User: The target is bacterial phosphopantetheine adenylyltransferase.

Target sequence: MKTLVFPGTFDPITNGHLDIITRSLHLCDHLYVAIAESSRKQPVFPIEERVEMARLATTTFSNITIEAFDGLVVSYVERKGAPAIIRGLRTSTDFEYELQMAMINRKLHPNIETLFLIPNEEYSYLTSSAIKELAVFGADVERFVPADVADRLLKRYKKMP

Starting minibinder: SEELAEANEREYQKLMRILDRYPEDDILELEIVFYGPGGEKNIGWAFGKVRFLRELVDLIFRR

Predicted starting complex, target first:
């Protein structure tokens, strides 16, 4: 059984993430979508809610597991027996950081590689942070996230008149 | 389809020819193009030793 891991903060999961998940499932028999409890991004949604949103967004996939993890990504990936980490690469903005992390991960666990996948061009500039900012200003986010995720963003950022 | 299998085979052979040019411990950056079941073009990127890139390319293109 070929297993891959797609790690991230998913705060929240977006249509860009779903695009990468779809592409990743072409490469494996089972995909772990691993949601980091701690993140340098200081997530807005608590881990339980991020996991729940991701599970709701992925109900149509049959060979996927949504799971929280804490600690090093490569330690999680090693525990799953996966040979590679999947990362989305939207623009060149994050490339240096992602490359540095891939190099560090390889030094820690030499048999684990990172495969970067480029999402559909319509998601190239789509980030969870940008979507949260749109929600703060009351913009319609339904085109960027699944309906259940959009509802949670609106409830969290709903402005009272 | 047979056209998608041929396209993927061409991409696989291209990557293997690139990897064959370098020692197994050399570090390369590799752009990987592959086609999904519906014909969609995927662009991947990997960075690592030739030895490990071969395994990754096999993972993508071979069962």
């Amino acid at each position: 059984m070929k297993t891959l891991v797609f790690p991230g903060t998913f705060d929240p999961i977006t249509n860009g993430h779903l695009d990468i998940i779809t592409r990743s499932l072409h490469l494996c028999d089972h995909l772990y979508v691993a949601i980091a409890e701690s993140s340098r991004k200081q997530p807005v949604f608590p881990i339980e809610e991020r996991v729940e949103m991701a599970r709701l967004a992925t109900t149509t996939f049959s060979n996927i597991t949504i799971e929280a993890f804490d600690g090093l990504v490569v330690s999680y990936v090693e525990r799953k027996g996966a040979p590679a980490i999947i990362r989305g690469l939207r623009t060149s903005t994050d490339f240096e950081y992602e490359l540095q992390m891939a190099m560090i991960n390889r030094k820690l666990h030499p048999n684990i590689e990172t495969l970067f996948l480029i999402p559909n061009e319509e998601y190239s500039y789509l980030t969870s942070s940008a979507i949260k900012e749109l929600a703060v200003f009351g913009a319609d986010v339904e085109r960027f996230v699944p309906a259940d995720v959009a509802d949670r963003l609106l409830k969290r950022y709903k402005k009272m008149p | 389809s047979e056209e998608l299998a041929e396209a993927n085979e061409r991409e696989y052979q291209k990557l293997m020819r690139i990897l064959d040019r370098y020692p197994e411990d050399d570090i390369l950056e590799l752009e990987i193009v592959f086609y999904g079941p519906g014909g969609e073009k995927n662009i991947g990127w990997a960075f690592g030793k030739v030895r490990f890139l071969r395994e990754l390319v096999d993972l993508i293109f071979r069962r």

Every structure and outcome here is computed, with nothing measured in a lab.

Say we engineer Trp45Leu and Phe47Tyr into the binder. Gain, loss, or no real change in predicted binding?

Model: No real change, so the start remains the running best. On the binder's second strand, Leu45 keeps the backbone hydrogen bond to target Phe116 but loses tryptophan's packing against Phe95 and Phe116. Tyr47 still covers target Leu99 and Met103, though its backbone bond to Arg106 goes. Binder Arg63 gains contact with target Lys2.

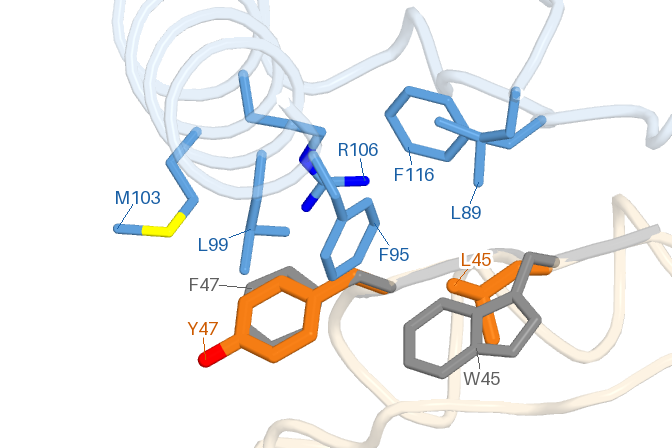
Trp45Leu and Phe47Tyr near target Phe95, Leu99, Met103 and Phe116, with old side chains gray, new ones orange and target residues blue. In every panel, a dashed line is a polar contact in that particular model; the text goes by what most predictions agree on, which may be fewer bonds.

User: Would the Trp45Gln, Leu59Asn variant bind more weakly than the running best, or more strongly?

Model: Far more weakly, the prediction says, with no reliable pose. Binder Trp45 normally meets target Phe95 and Phe116, while Leu59, on the second helix, meets target Leu4 and Pro83. Polar amides probably suit these greasy patches poorly.

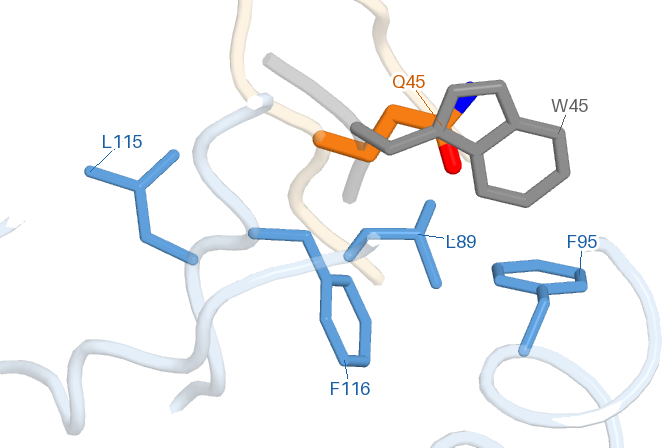
Trp45Gln beside target Leu89, Phe95, Leu115 and Phe116.

User: Tell me if Trp45Glu with Arg63Gln compromises binding.

Model: Yes, predicted binding is severely compromised, and the binder's placement is uncertain. Its terminal Arg63 only grazes target Lys2, so suspicion falls on putting a charge where Trp45 meets aromatic rings, though neither substitution is isolated here.

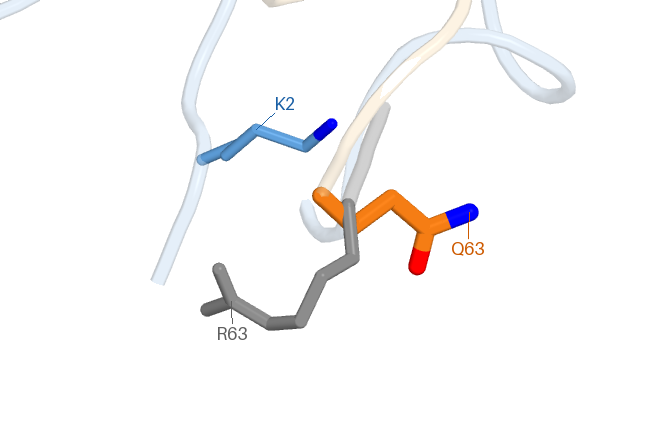
Arg63Gln near target Lys2, with the variant overlaid on the earlier pose.

User: Would Glu29Leu with Leu59Phe disrupt binding?

Model: No, the pair greatly enhances predicted binding, and both enter the running best. On the first strand, Glu29 hardly reaches target Phe95, whereas Leu29 rests against Phe95 and Leu99. Phe59 trades target Leu4 and Pro83 for Met1, Leu27, Cys28 and Asp29. Better hydrophobic coverage is a plausible reason, with the credit undivided.

Elsewhere, binder Ile27, Phe34 and Trp45 pick up target Arg106, His26 and Leu89, respectively, while binder Phe34, Pro37 and Trp45 let go of Leu117, His26 and Phe95.

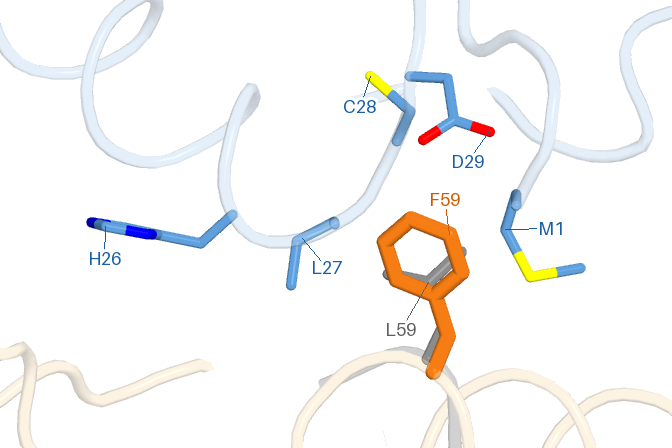
Leu59Phe among target Met1, Leu27, Cys28 and Asp29, with the old binder overlaid on the new pose.

User: Say we introduce Gly48Tyr. Gain, loss, or no real change?

Model: A large predicted loss, leaving no dependable pose. Second-strand Gly48 lies just within reach of target Arg106 and Glu113, and there may be no room for a ring.

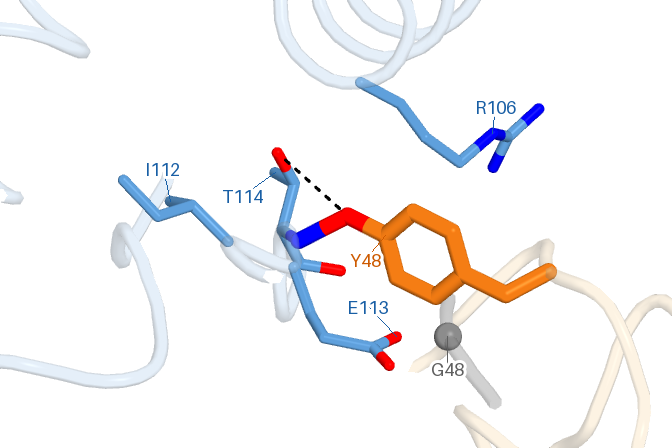
Gly48Tyr with target Arg106, Ile112, Glu113 and Thr114.

User: Would Arg63Gln alone make binding weaker or stronger?

Model: Weaker, the prediction suggests. In the running best, Arg63 forms a salt bridge with target Asp29, while neutral glutamine holds no lasting contact. This step alone cannot show whether the lost charge is responsible.

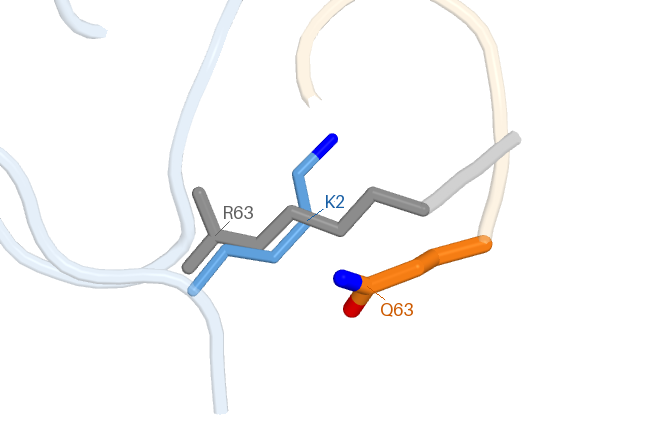
Arg63Gln and target Lys2, with the old binder superposed on the new pose.

User: Tell me if Gly36Asp compromises binding.

Model: It doesn't; it strengthens predicted binding and is carried forward. Gly36, on the first strand, has no stable partner. Aspartate leans against target His26 and hydrogen bonds to it, probably because a short carboxylate pairs well with the imidazole ring.

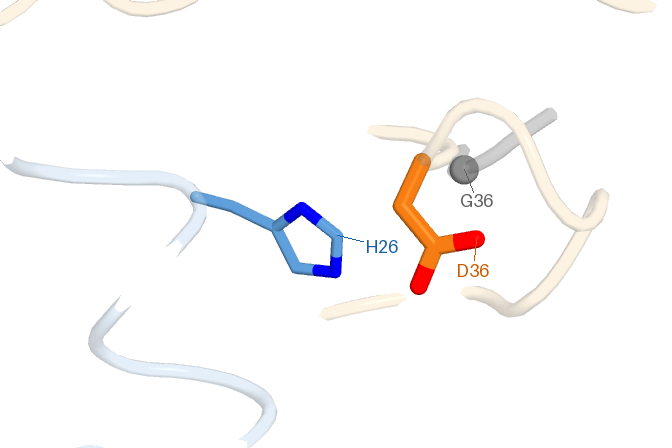
Gly36Asp beside target His26.

User: Would Phe34Val with Asp36Leu disrupt binding?

Model: Yes, modelled binding is badly disrupted. First-strand Phe34 covers target His26 and Leu27, and the smaller valine holds neither. Leu36 loses the hydrogen bond and merely brushes His26. Together they appear to strip this patch of both packing and polar pairing.

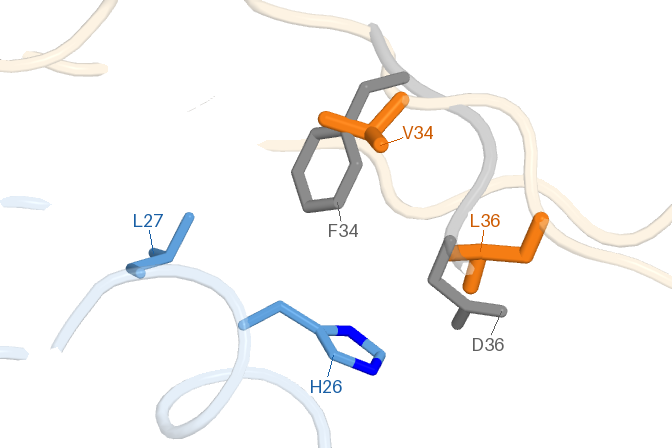
Phe34Val and Asp36Leu opposite target His26 and Leu27.

User: Suppose the next step is Ile27Lys. Gain, loss, or no real change?

Model: A large computed loss, with no convincing complex. Ile27, on the first strand, lies against target Arg106, so lysine may bring two repelling positive charges together.

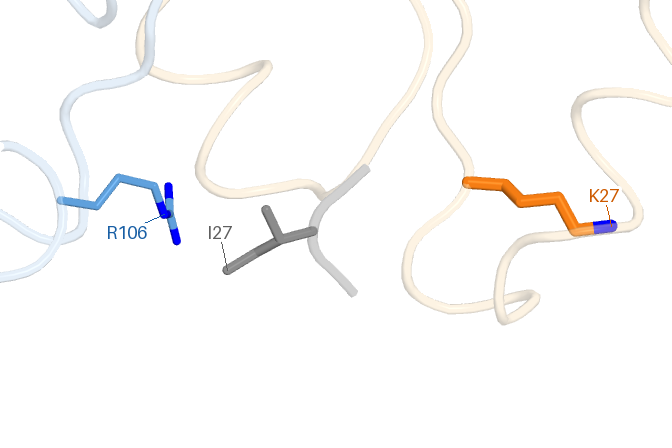
Ile27Lys near target Arg106, with the variant placed on the earlier pose.

User: Would the Arg63Asn variant be weaker than the running best, or stronger?

Model: Probably neither; the predictions are roughly equal, and Arg63 stays. Asparagine gives up the salt bridge and only skims target Asp29, so the bridge looks dispensable. The contacts don't clearly explain why glutamine fares worse.

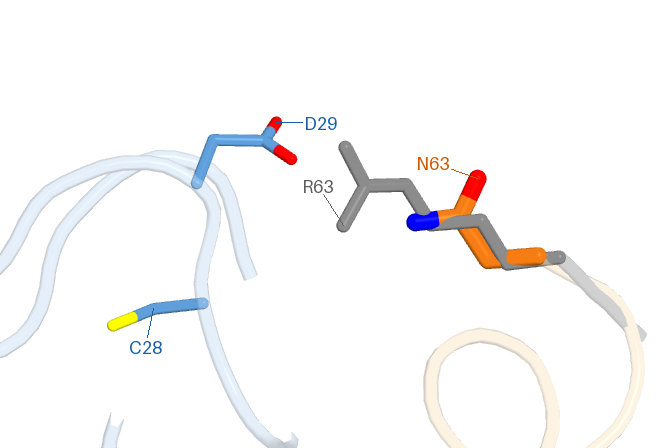
Arg63Asn next to target Cys28 and Asp29.

User: Tell me if Gly44Val compromises binding.

Model: It doesn't; predicted binding improves, and Val44 joins the running best. On the second strand, glycine scarcely meets target Phe116 and Leu117. Valine, well suited to strands, nestles against target Leu27 and Leu117, probably filling a hydrophobic gap.

Binder Trp45 also regains target Phe95 while losing Ile118, binder Lys49 hydrogen bonds to the backbone of target Pro110, and binder Leu56 reaches target Leu27.

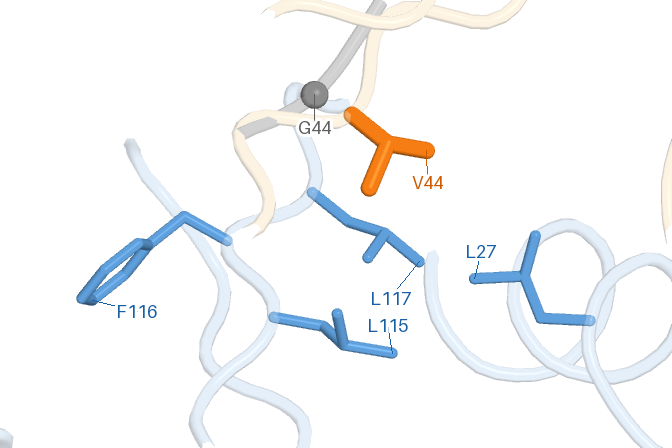
Gly44Val among target Leu27, Leu115, Phe116 and Leu117.

User: Would Glu40Gln with Phe47Trp disrupt binding?

Model: No, predicted binding looks undisturbed, but neither is kept. Second-strand Glu40 grazes target Arg23 and Asn120, while glutamine settles against Arg23. Trp47 matches phenylalanine, covering target Leu99, Ala102, Met103 and Arg106 and pairing backbones with Thr114, so the larger ring seems to add little. Binder Lys49 loses its bond to target Pro110.

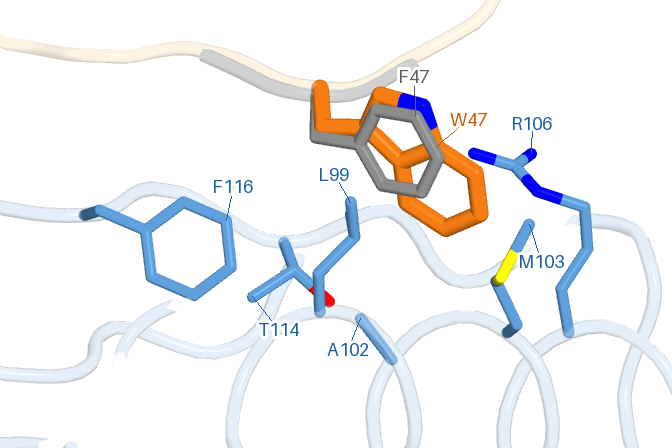
Phe47Trp against target Leu99, Ala102, Met103 and Arg106.

User: Say we engineer in Phe52Trp and Phe59Met. Gain, loss, or no real change?

Model: A predicted loss. On the second helix, Trp52 keeps target Ala84, Glu113 and Leu115 but drops Met1 and Pro83. Met59 retains only target Leu27. Binder Glu55 gains a salt bridge to target Lys2, but it and Leu56 leave target Met1, and binder Lys49 releases target Pro110. Thinner packing around Met1 may be the cost.

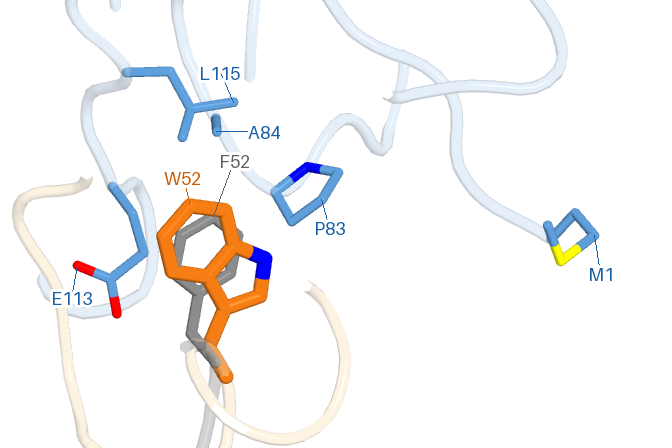
Phe52Trp with target Met1, Pro83, Ala84, Glu113 and Leu115.

User: Would Phe34Asp make binding weaker or stronger?

Model: Weaker, by prediction. Aspartate loses the ring's contacts with target His26 and Leu27. Although binder Val44 gains target Leu115, hydrogen bonds vanish from binder Asp36 to target His26 and from binder Ile43 to target Ile118. The ring probably helps seat its neighbours.

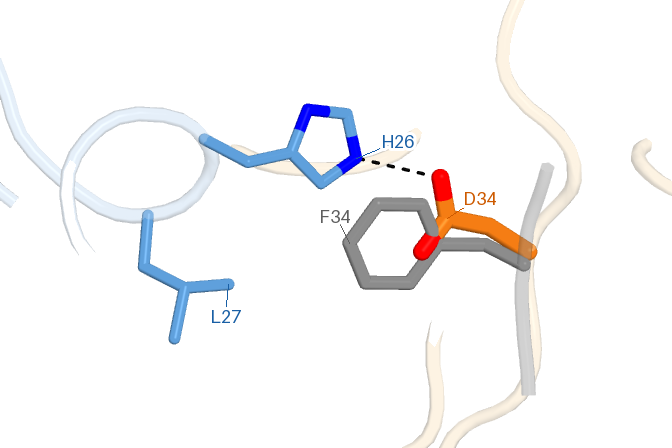
Phe34Asp facing target His26 and Leu27.

User: Tell me if Asn42Trp with Leu56Val compromises binding.

Model: Yes, modelled binding falls sharply. On the second strand, Trp42 replaces a hydrogen bond to target Arg23 with packing against Arg23 and His26. On the second helix, the shorter Val56 keeps target Leu115 but loses Met1 and Leu27. Binder Phe34 and Asp36 also part from target Leu27 and His26, respectively. Either substitution could be unsettling this patch.

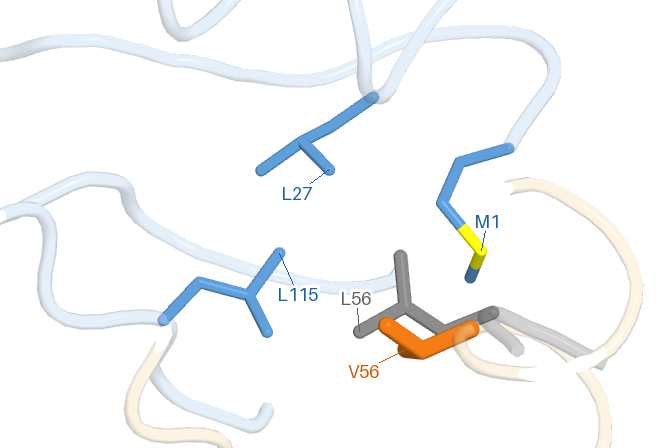
Leu56Val near target Met1, Leu27 and Leu115.

User: Would Glu55Leu disrupt binding?

Model: Yes, predicted binding is heavily disrupted, and no trustworthy pose emerges. Glu55, on the second helix, rests against target Met1, which leucine should also suit, so that contact doesn't explain the result.

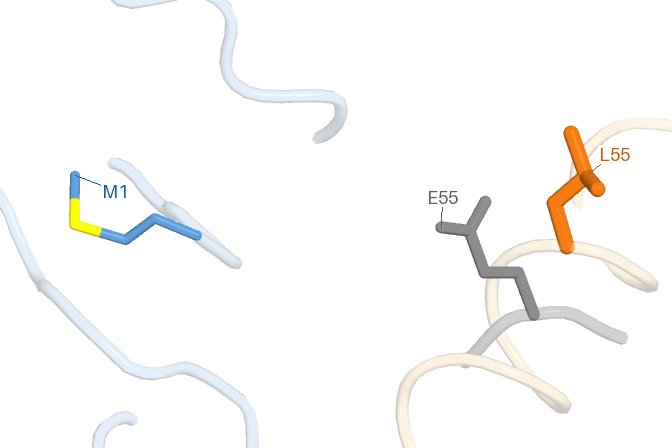
Glu55Leu beside target Met1.

User: Say we make Glu40Asp. Gain, loss, or no real change?

Model: No real change is predicted, so Glu40 stays. The shorter aspartate loses only glancing contacts with target Arg23 and Asn120, suggesting a peripheral position.

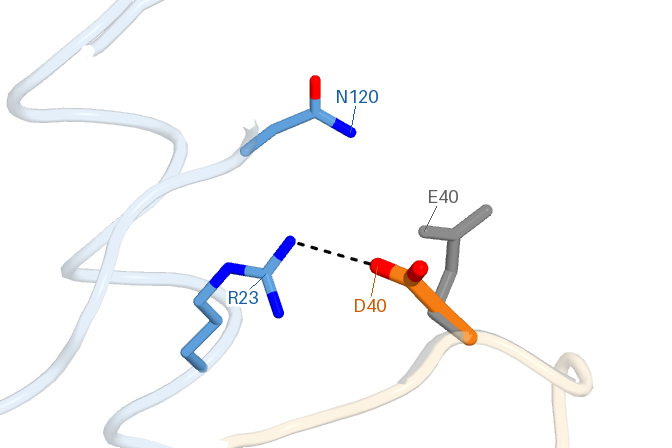
Glu40Asp with target Arg23 and Asn120.

User: Which design ranks highest, and what does this target want?

Model: The best carries Glu29Leu, Gly36Asp, Gly44Val and Leu59Phe. Its interface is confidently modelled, and its predicted binding is far better than the start's.

Final sequence: SEELAEANEREYQKLMRILDRYPEDDILLLEIVFYDPGGEKNIVWAFGKVRFLRELVDFIFRR

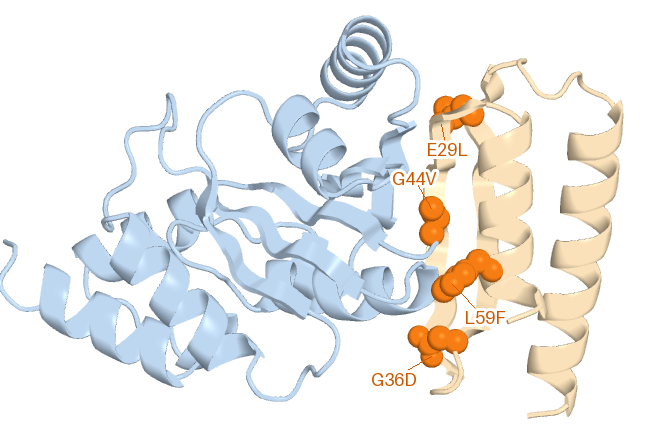
The final complex, with the target pale blue, the binder pale orange and side chains that differ from the start as orange spheres.

The predictions favor a binder strand that pairs backbones with the target, joining binder Ile43, Trp45 and Phe47 to target Ile118, Phe116 and Thr114. Around it they favor hydrophobic side chains: Leu29 and Trp45 at target Phe95, an aromatic ring at position 47 over target Leu99 and Met103, and Val44 at target Leu27 and Leu117. The binder's helix adds Phe52, Leu56 and Phe59 around target Met1, Leu27 and Leu115.

At target His26, they favor binder Phe34's ring alongside Asp36's hydrogen bond, with binder Asn42 bonding to nearby target Arg23. Binder position 40 tolerates similar polar residues, while position 63 accepts asparagine but suffers with glutamine.

In the binder, they disfavor tyrosine at 48, lysine at 27, aspartate at 34 and leucine at 55. Paired substitutions also warn, less directly, against polar residues at 45 and smaller side chains at 34, 56 and 59.